Engineer: The surface this nanobody covers is a set of strands, a short helix and nearby loops on a DUF4488 domain-containing protein from Cellvibrio.

Target sequence: MKTIYAAVTSLLLVISSWAQAGELTGAWELEYAVYKNSTGEVVGEIKDKTTLSRKVLSDRHFTFITWDKSGKFTVAASGTYSLQGKDYKETVDATSEARLMGKTYEFNCEIKEGVWIHKGLEDGILIEEHWRKIN

Starting nanobody: EVQLVESGGGVVQPGGSLRLSCAASGFTFSRRDMYWYRQAAGIERELIASIRSDGSTYYVKSVKGRFTISRDNSENTMYLQMNSLRAEDTGLYYCATGPATQGLLDELEHWGQGTLVTVSS

Folding the sequences together gives this model.
């Protein structure tokens, strides 16, 4: 039997993985965030544009910039990301904030009606962030 | 209540060594990233080293190769081994913790009171 079929089968598997990688490509604006401690108490919340942030993703890279409501710069970071099903991971490799360097953030993600919802756990803090697609 | 208590500061000659400790309470230490900051007179606090909950570390260029950060989760304690000390290392050393929310909400940070390190001949 010819080895030609095995090569064709491997190529088809590569094509299916490309369809999932493009789901997050584009630009997103922070709409809402809430942070809870281990007892479920809210320890932080972002609403009504008290903190502004914009996140831009290519197929494999992310960049975000954050500023306060007066327009003053706060932080920027970039790096690589992956998405497998709902499991989103990003790793920072360039940033204005040294605490972020080399850190990997993991979120369970879903998109509903143009809103990308991040849910994760970071340093014992439950995180929920809502990012709206901008056009 | 989160509490962080630094110790181990003192006076040392250039080229000497010191080991700082940060005793932590009021949170699940093993799940938190921990940081050492330094403040020289008249300057804002600067990050010098971090250690993540998974044990991975980061150092700024001015201390890399001379300082070693470590943690002991069974003792809820973080350490900073400082070797080859220079006059420029003089300052107040703080331990800190808090979620790195990618800079979205930095008021979640907690700080110790600091321990003084003086490098003089």
């Amino acid at each position: 039997m010819k080895t030609i079929y095995a090569a064709v089968t491997s190529l088809l598997l590569v094509i299916s993985s490309w369809a999932q990688a493009g789901e997050l490509t584009g630009a997103w604006e922070l709409e809402y965030a809430v942070y809870k401690n281990s007892t479920g108490e809210v320890v932080g919340e972002i609403k009504d544009k008290t903190t502004l942030s914009r996140k831009v993703l290519s197929d494999r890279h992310f960049t975000f910039i954050t500023w306060d409501k007066s327009g003053k710069f706060t932080v920027a970071a970039s790096g690589t990301y992956s998405l497998q099903g709902k499991d989103y991971k990003e790793t920072v490799d360039a940033t204005s904030e040294a605490r972020l360097m080399g850190k990997t953030y993991e979120f369970n993600c879903e998109i509903k009606e143009g809103v990308w919802i991040h849910k994760g756990l970071e340093d014992g803090i439950l995180i929920e962030e809502h990012w709206r697609k901008i056009n | 209540e989160v509490q962080l208590v630094e110790s181990g500061g003192g006076v040392v000659q250039p080229g000497g060594s010191l080991r700082l400790s940060c005793a932590a309470s009021g949170f699940t230490f093993s799940r938190r990233d921990m940081y050492w900051y330094r403040q020289a007179a008249g300057i804002e606090r600067e990050l010098i080293a971090s250690i993540r909950s998974d044990g991975s570390t980061y150092y700024v260029k001015s201390v890399k190769g001379r300082f070693t950060i470590s943690r002991d989760n069974s003792e809820n304690t973080m350490y900073l081994q400082m070797n080859s000390l220079r006059a420029e290392d003089t300052g107040l050393y703080y331990c800190a913790t808090g979620p790195a929310t990618q800079g979205l909400l930095d008021e979640l940070e907690h700080w110790g009171q600091g321990t003084l390190v003086t490098v003089s001949s």

Analyst: Every structure and outcome here is a computer prediction, not a measurement. Numbering is sequential along each chain, without an antibody scheme.

Engineer: In the binder's CDR3, Gly103 only grazes target Thr66, Thr74 and Val75. Would glycine 103 to leucine make the binder better?

Analyst: Probably, yes. Leucine rests against target Leu30, Tyr35 and Ile46, likely covering a hydrophobic patch that glycine cannot reach. This mutant becomes the parent sequence.

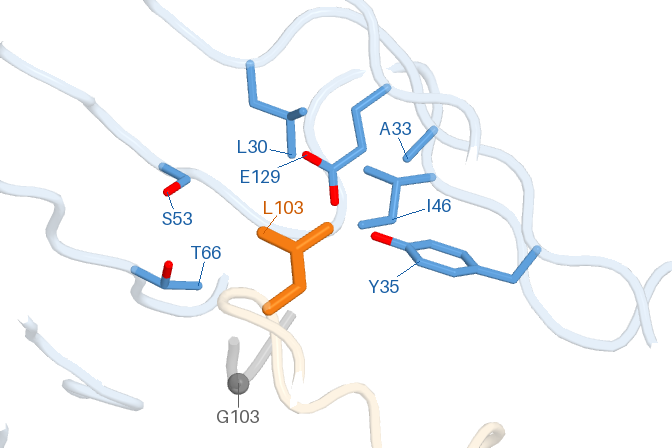
Glycine 103 to leucine, with the old side chain gray, the new one orange, and target residues including Leu30, Tyr35 and Ile46 blue. Only one of the repeated predictions is pictured each time, with dashes for its possible hydrogen bonds; only those that persist from model to model count as bonds in the text.

Engineer: Binder Arg32 hydrogen-bonds to target Asp123, Pro99 touches target Ile125, and Gln102 meets target Lys55, Phe64 and Trp131. Gain, loss or no change from arginine 32 to tyrosine, proline 99 to aspartate and glutamine 102 to serine?

Analyst: A large predicted loss. No reliable pose emerges, so contacts cannot explain it.

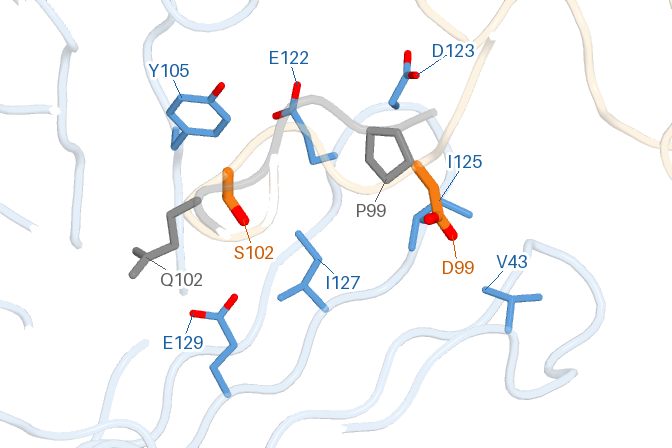
Glutamine 102 to serine and proline 99 to aspartate, overlaid on the parent pose near target Tyr105 and Ile125.

Engineer: In CDR2, Arg52 hydrogen-bonds to the target backbone at Arg99 and Met101, while Tyr58 touches target Ala98. Will arginine 52 to glycine with tyrosine 58 to histidine let the binder engage more strongly?

Analyst: No, less strongly, by prediction. Neither replacement keeps a steady contact, so CDR2 probably loses its foothold.

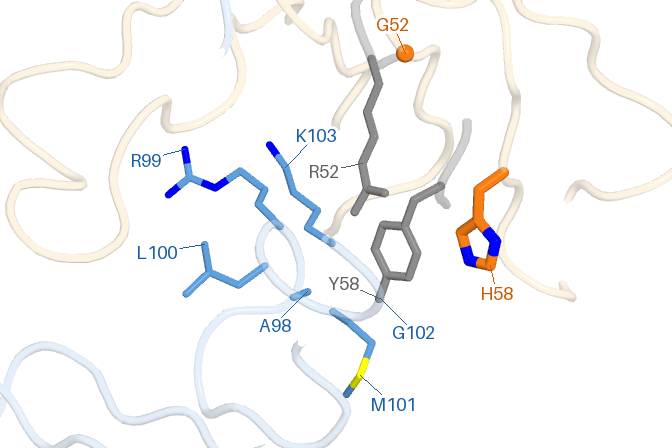
Arginine 52 to glycine and tyrosine 58 to histidine beside target Ala98, Arg99 and Met101.

Engineer: Binder Tyr58 touches the helix, Leu103 the hydrophobic patch, and Leu108 target Tyr35 and Val43. Would tyrosine 58 to aspartate, leucine 103 to isoleucine and leucine 108 to phenylalanine help?

Analyst: Probably not; it looks worse. The pose shifts, Asp58 has no steady contact, and Ile103 moves to target Phe64 and Trp131. Phe108 adds target Ile125, perhaps too little compensation for leaving the patch.

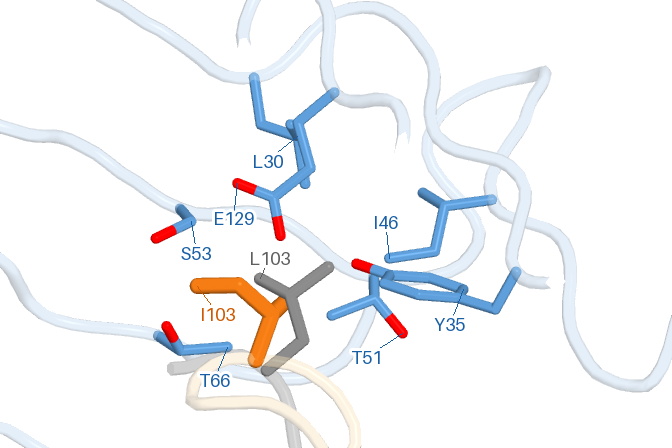
Leucine 103 to isoleucine among target Leu30, Tyr35 and Ile46.

Engineer: Binder Gln102 hydrogen-bonds to target Lys55 and has a backbone bond with target Thr66. Gain, loss or no change from glutamine 102 to methionine?

Analyst: A predicted loss. Methionine lies against target Phe64, Leu100 and Tyr105, but both bonds disappear. This aromatic site apparently also needs a polar tip.

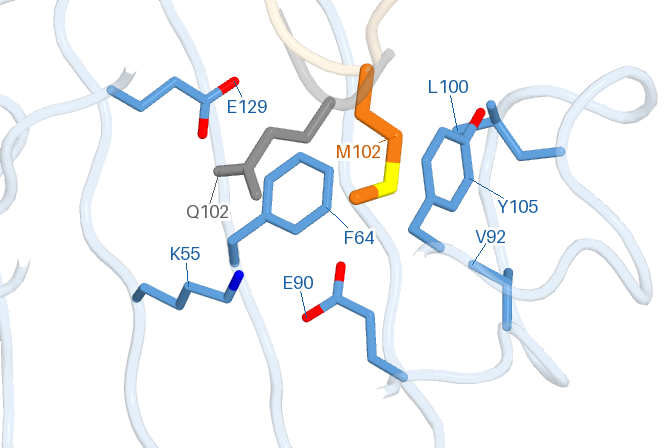
Glutamine 102 to methionine near target Lys55, Phe64 and Tyr105.

Engineer: Will arginine 32 to glutamate, tyrosine 58 to arginine and glutamine 102 to serine strengthen engagement? The originals contact target Asp123, Ala98 and Lys55, respectively.

Analyst: No, predicted binding is far weaker. Glu32 sits close to the likewise negative target Asp123, Arg58 touches target Met101, and Ser102 keeps only target Phe64. Repulsion and missing hydrogen bonds may both contribute.

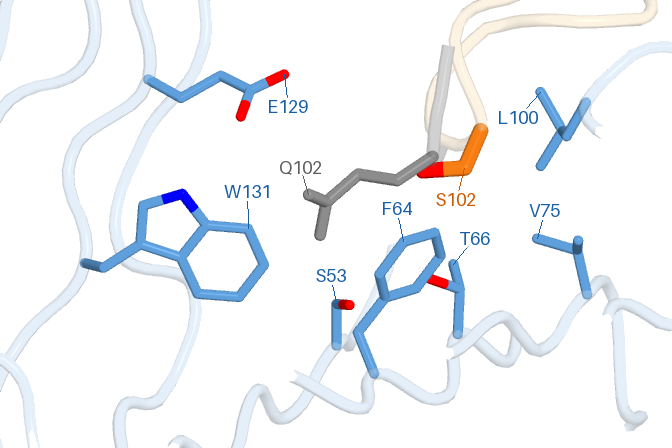
Glutamine 102 to serine near target Phe64, Thr66 and Trp131.

Engineer: Binder Gln102 touches target Phe64, Leu104 target Val75 and Glu97, and Leu108 target Tyr35 and Val43. Would glutamine 102 to serine, leucine 104 to histidine and leucine 108 to methionine improve things?

Analyst: Probably not; it looks far worse. The binder cannot be placed reliably. Every mutant with Ser102 so far fares badly, though none isolates it.

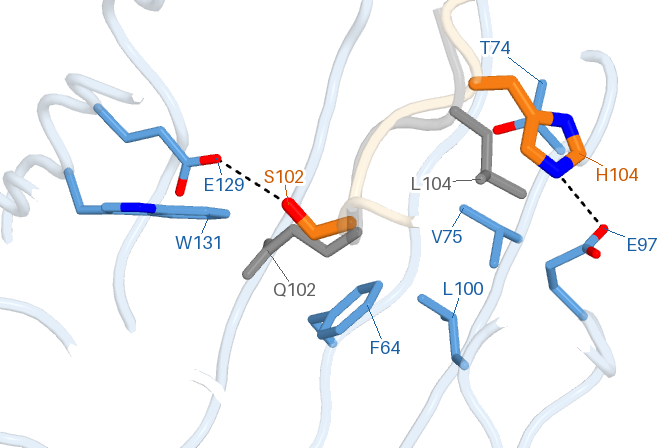
Glutamine 102 to serine and leucine 104 to histidine near target Phe64, Val75 and Glu97.

Engineer: Binder Asp33 forms a salt bridge with target Lys103, Gly98 brushes target Asp123, and Leu104 covers target Val75. Gain, loss or no change from aspartate 33 to asparagine, glycine 98 to tyrosine and leucine 104 to asparagine?

Analyst: A large computed loss. Without a dependable pose, lost charge, added bulk and lost hydrophobic surface all remain possible causes.

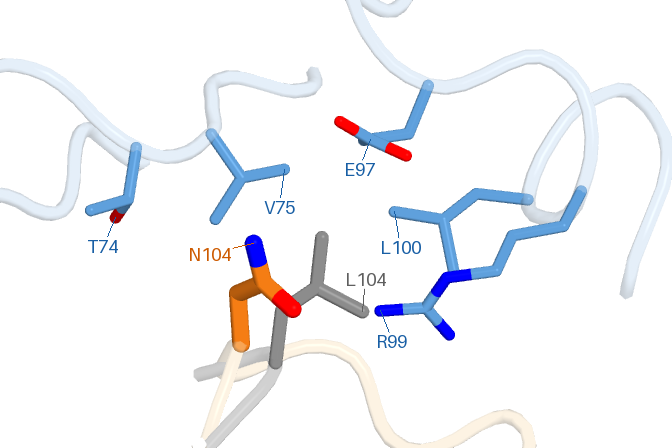
Leucine 104 to asparagine beside target Val75 and Glu97.

Engineer: Binder Arg52 bonds to the target backbone, while Leu105 and Leu108 both touch target Tyr35. Will arginine 52 to lysine, leucine 105 to valine and leucine 108 to valine tighten binding?

Analyst: No, it is expected to be much weaker. The shorter side chains may fall short of their partners, but the pose is too uncertain to tell.

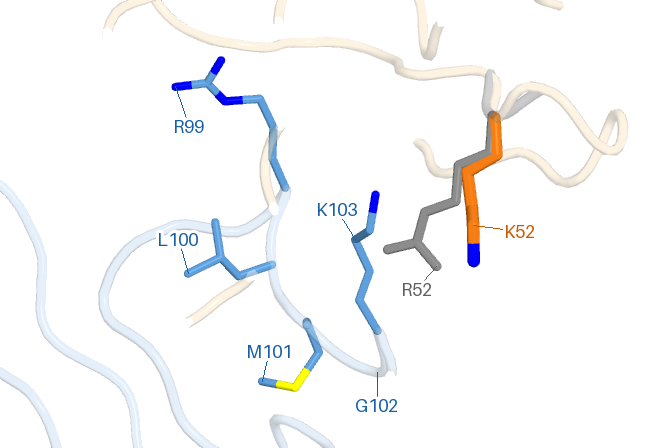
Arginine 52 to lysine, overlaid on the parent pose near target Arg99 and Met101.

Engineer: Would aspartate 33 to lysine with proline 99 to tyrosine make a better binder? The aspartate pairs with target Lys103, and the proline rests on target Ile125.

Analyst: Probably not; it looks worse. In a shifted pose, Tyr99 reaches target Tyr35, Val43 and Ile125, but Lys33 has no steady partner. Reversing the charge beside target Lys103 plausibly hurts.

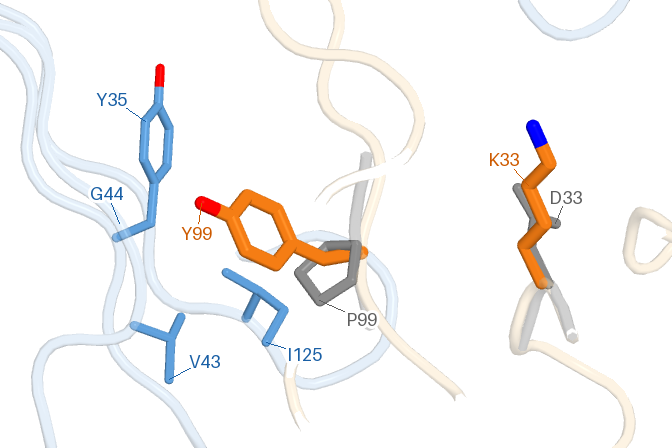
Proline 99 to tyrosine and aspartate 33 to lysine, with the old binder overlaid on the new pose near target Tyr35 and Ile125.

Engineer: Gain, loss or no change from aspartate 33 to glutamate, tyrosine 58 to phenylalanine and proline 99 to serine? Their present target partners include Lys103, Ala98 and Ile125, respectively.

Analyst: A modelled loss. Glu33 keeps the salt bridge and Phe58 touches target Met101, but Ser99 makes no steady contact and the pose shifts. Losing proline's packing and rigidity may contribute.

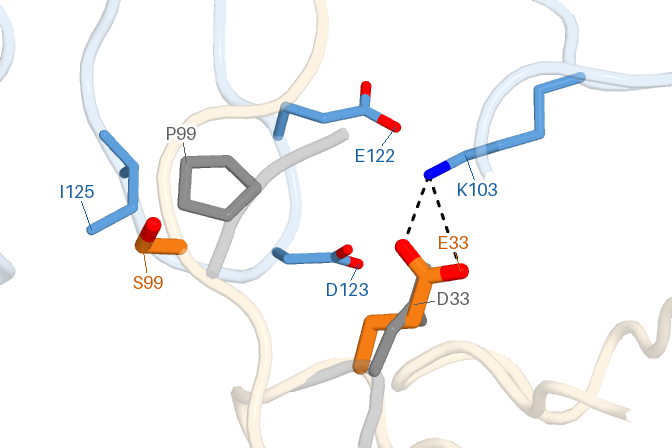
Aspartate 33 to glutamate and proline 99 to serine near target Lys103 and Ile125.

Engineer: Binder Thr97 has no steady target contact, while Leu103 covers the hydrophobic patch. Will threonine 97 to histidine with leucine 103 to asparagine let the binder hold more strongly?

Analyst: No, less strongly, as modelled. His97 also lacks a partner. Asn103 hydrogen-bonds to target Tyr35 and touches target Ile46 but loses target Leu30, suggesting that an amide serves this patch less well than leucine.

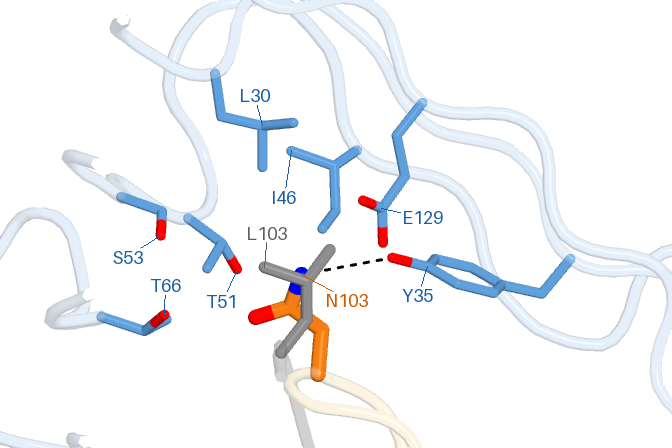
Leucine 103 to asparagine among target Leu30, Tyr35 and Ile46.

Engineer: Binder Arg31 skims target Asp123 and Gly124, Asp33 pairs with target Lys103, and Leu108 touches target Tyr35 and Val43. Would arginine 31 to glutamine, aspartate 33 to phenylalanine and leucine 108 to tryptophan help?

Analyst: Probably not; it looks worse. The pose shifts, Gln31 has no steady contact, and Trp108 finds no new partners. Phe33 touches target Lys103 without pairing charges, so the added bulk seems to buy little.

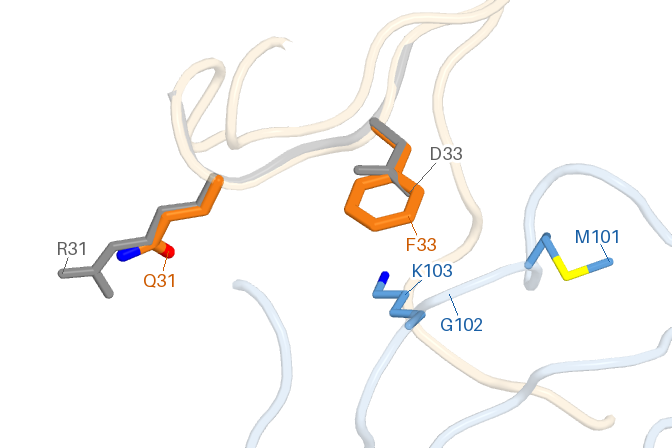
Aspartate 33 to phenylalanine and arginine 31 to glutamine, with the old binder overlaid on the new pose near target Lys103.

Engineer: Binder Ala100 touches target Arg99 and has a backbone bond with target Tyr105; Thr101 hardly reaches target Tyr35, Leu100 and Ile127. Gain, loss or no change from alanine 100 to lysine with threonine 101 to isoleucine?

Analyst: A predicted gain, and both join the parent sequence. Lys100 keeps the backbone bond, hydrogen-bonds to the backbone of target Arg99 and lies against target Lys103. Ile101 nestles among target Tyr35, Glu122, Ile125 and Ile127. The pose shifts and binder Asp33 loses its salt bridge, but the pair's fuller packing likely outweighs that.

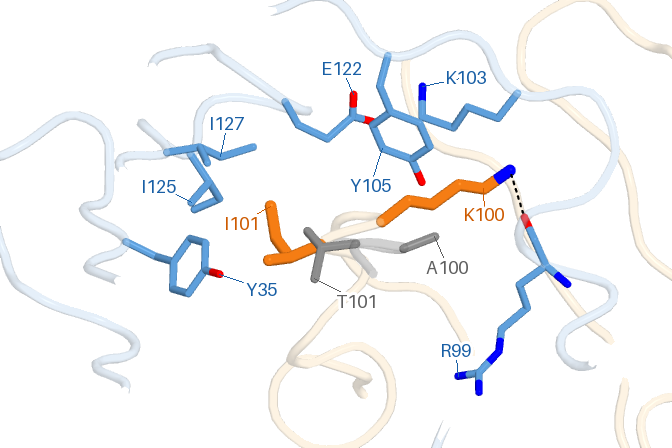
Alanine 100 to lysine and threonine 101 to isoleucine among target Tyr35, Arg99, Lys103 and Ile127.

Engineer: Binder Pro99 and Ile101 now share target Ile125, and Gln102 hydrogen-bonds to target Glu90. Will proline 99 to alanine, isoleucine 101 to valine and glutamine 102 to proline strengthen binding?

Analyst: No, computed binding is far weaker. Val101 keeps the same partners, but Ala99 loses target Ile125 and Pro102 loses the bond to target Glu90. Those losses, or proline's constraint at 102, could explain it.

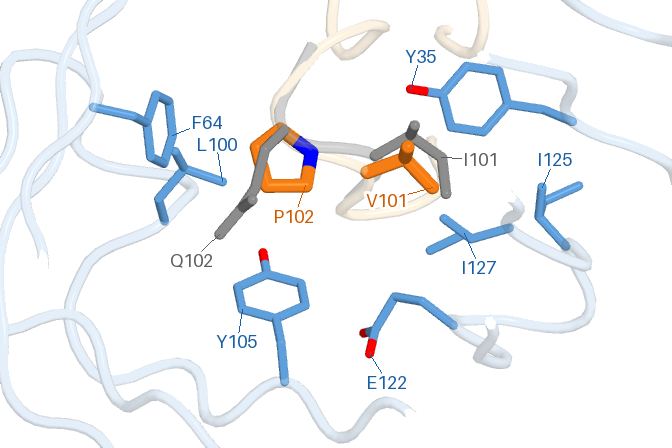
Glutamine 102 to proline and isoleucine 101 to valine near target Phe64, Tyr105 and Ile125.

Engineer: Binder Tyr35 leans on target Arg99, Arg52 bonds to the backbone of target Met101, and Tyr58 touches target Ala98. Would tyrosine 35 to aspartate, arginine 52 to phenylalanine and tyrosine 58 to asparagine improve the binder?

Analyst: Probably, yes, and all three enter the parent sequence. Asp35 only grazes target Arg99, Phe52 covers target Gly102 and Lys103, and Asn58 meets target Met101. Binder Asp33 regains its salt bridge. A less positive binder face may suit this basic stretch, though no single mutation can be credited.

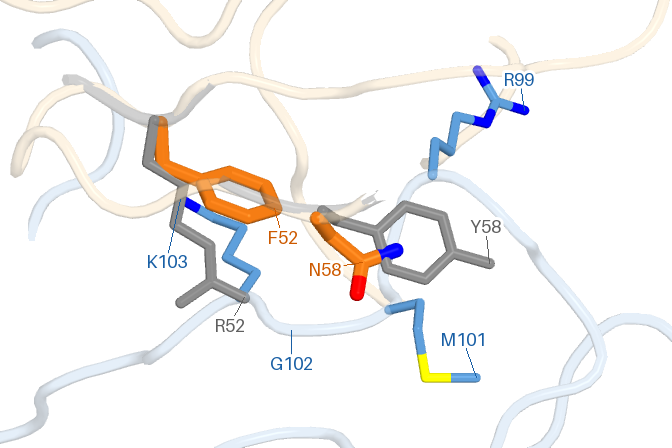
Arginine 52 to phenylalanine and tyrosine 58 to asparagine, with the old binder overlaid on the new pose near target Met101, Gly102 and Lys103.

Engineer: Binder Asp106 forms a salt bridge with target Arg99. Gain, loss or no change from aspartate 106 to glycine?

Analyst: A large predicted loss, with no trustworthy pose. Glycine removes the charge and may also loosen CDR3; either could be the cause.

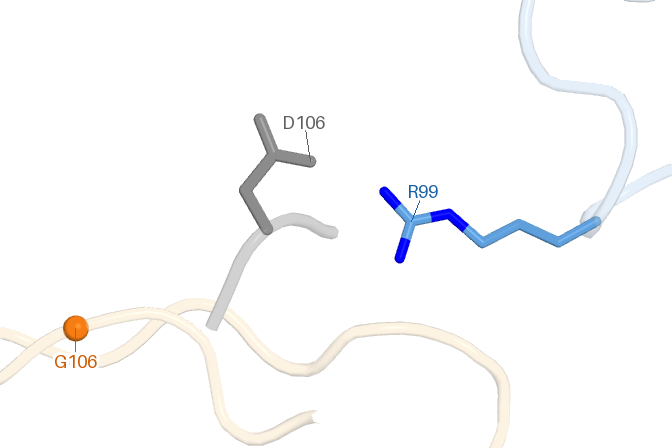
Aspartate 106 to glycine, overlaid on the parent pose beside target Arg99.

Engineer: Binder Leu104 touches target Tyr35, Leu105 touches target Val75 and Glu97, and Glu109 pairs with target Arg99. Will leucine 104 to valine, leucine 105 to phenylalanine and glutamate 109 to aspartate let it engage more strongly?

Analyst: No, less strongly, by prediction. Those contacts persist and Phe105 adds target Leu100, but binder Lys100 loses target Arg99 and Ile101 loses target Ile127. The resized side chains seem to unsettle their neighbours.

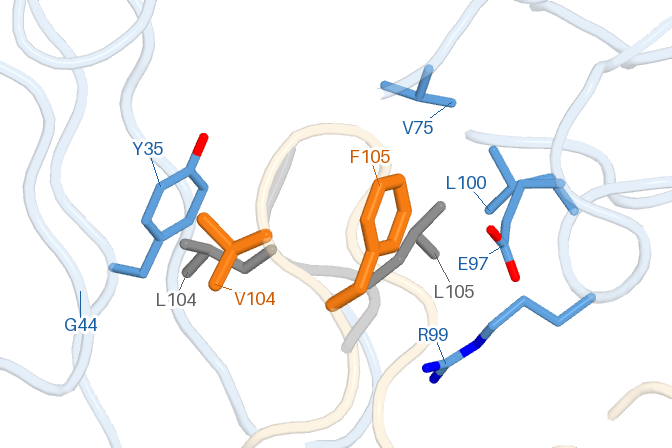
Leucine 105 to phenylalanine and leucine 104 to valine near target Tyr35, Val75 and Leu100.

Engineer: Which design comes out best?

Analyst: The one combining glycine 103 to leucine, alanine 100 to lysine, threonine 101 to isoleucine, tyrosine 35 to aspartate, arginine 52 to phenylalanine and tyrosine 58 to asparagine. It is predicted to be far better than the start, with a confidently modelled interface.

Its sequence: EVQLVESGGGVVQPGGSLRLSCAASGFTFSRRDMDWYRQAAGIERELIASIFSDGSTNYVKSVKGRFTISRDNSENTMYLQMNSLRAEDTGLYYCATGPKIQLLLDELEHWGQGTLVTVSS

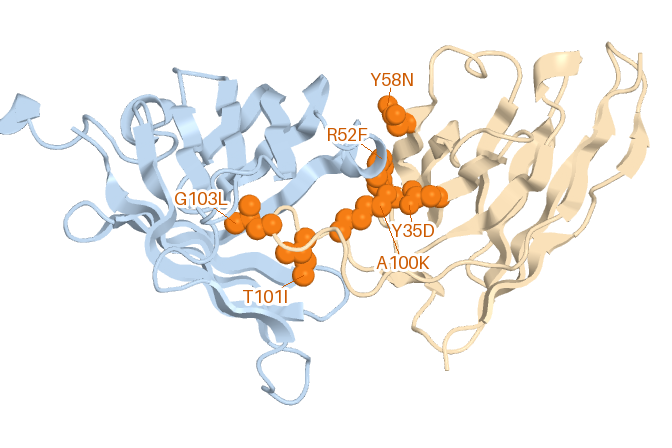
The final complex, with the target pale blue, the binder pale orange and side chains that differ from the start as orange spheres.

Engineer: What does this target want from a binder?

Analyst: The predictions favor an interface carried mainly by CDR3. Hydrophobic side chains cover the strands: Leu103 against target Leu30 and Ile46, and Ile101, introduced together with Lys100, against target Tyr35, Ile125 and Ile127. Between them, Gln102 offers a polar tip to target Glu90. Acidic residues meet the basic stretch, with Asp106 and Glu109 at target Arg99 and CDR1's Asp33 at target Lys103. Binder Asp35, Phe52 and Asn58 are favored as a group.

The clearest things to avoid in the binder are glycine at 103 or 106 and methionine at 102. Mutants replacing its Asp33, Pro99 or CDR3 leucines also look worse, though always alongside other mutations.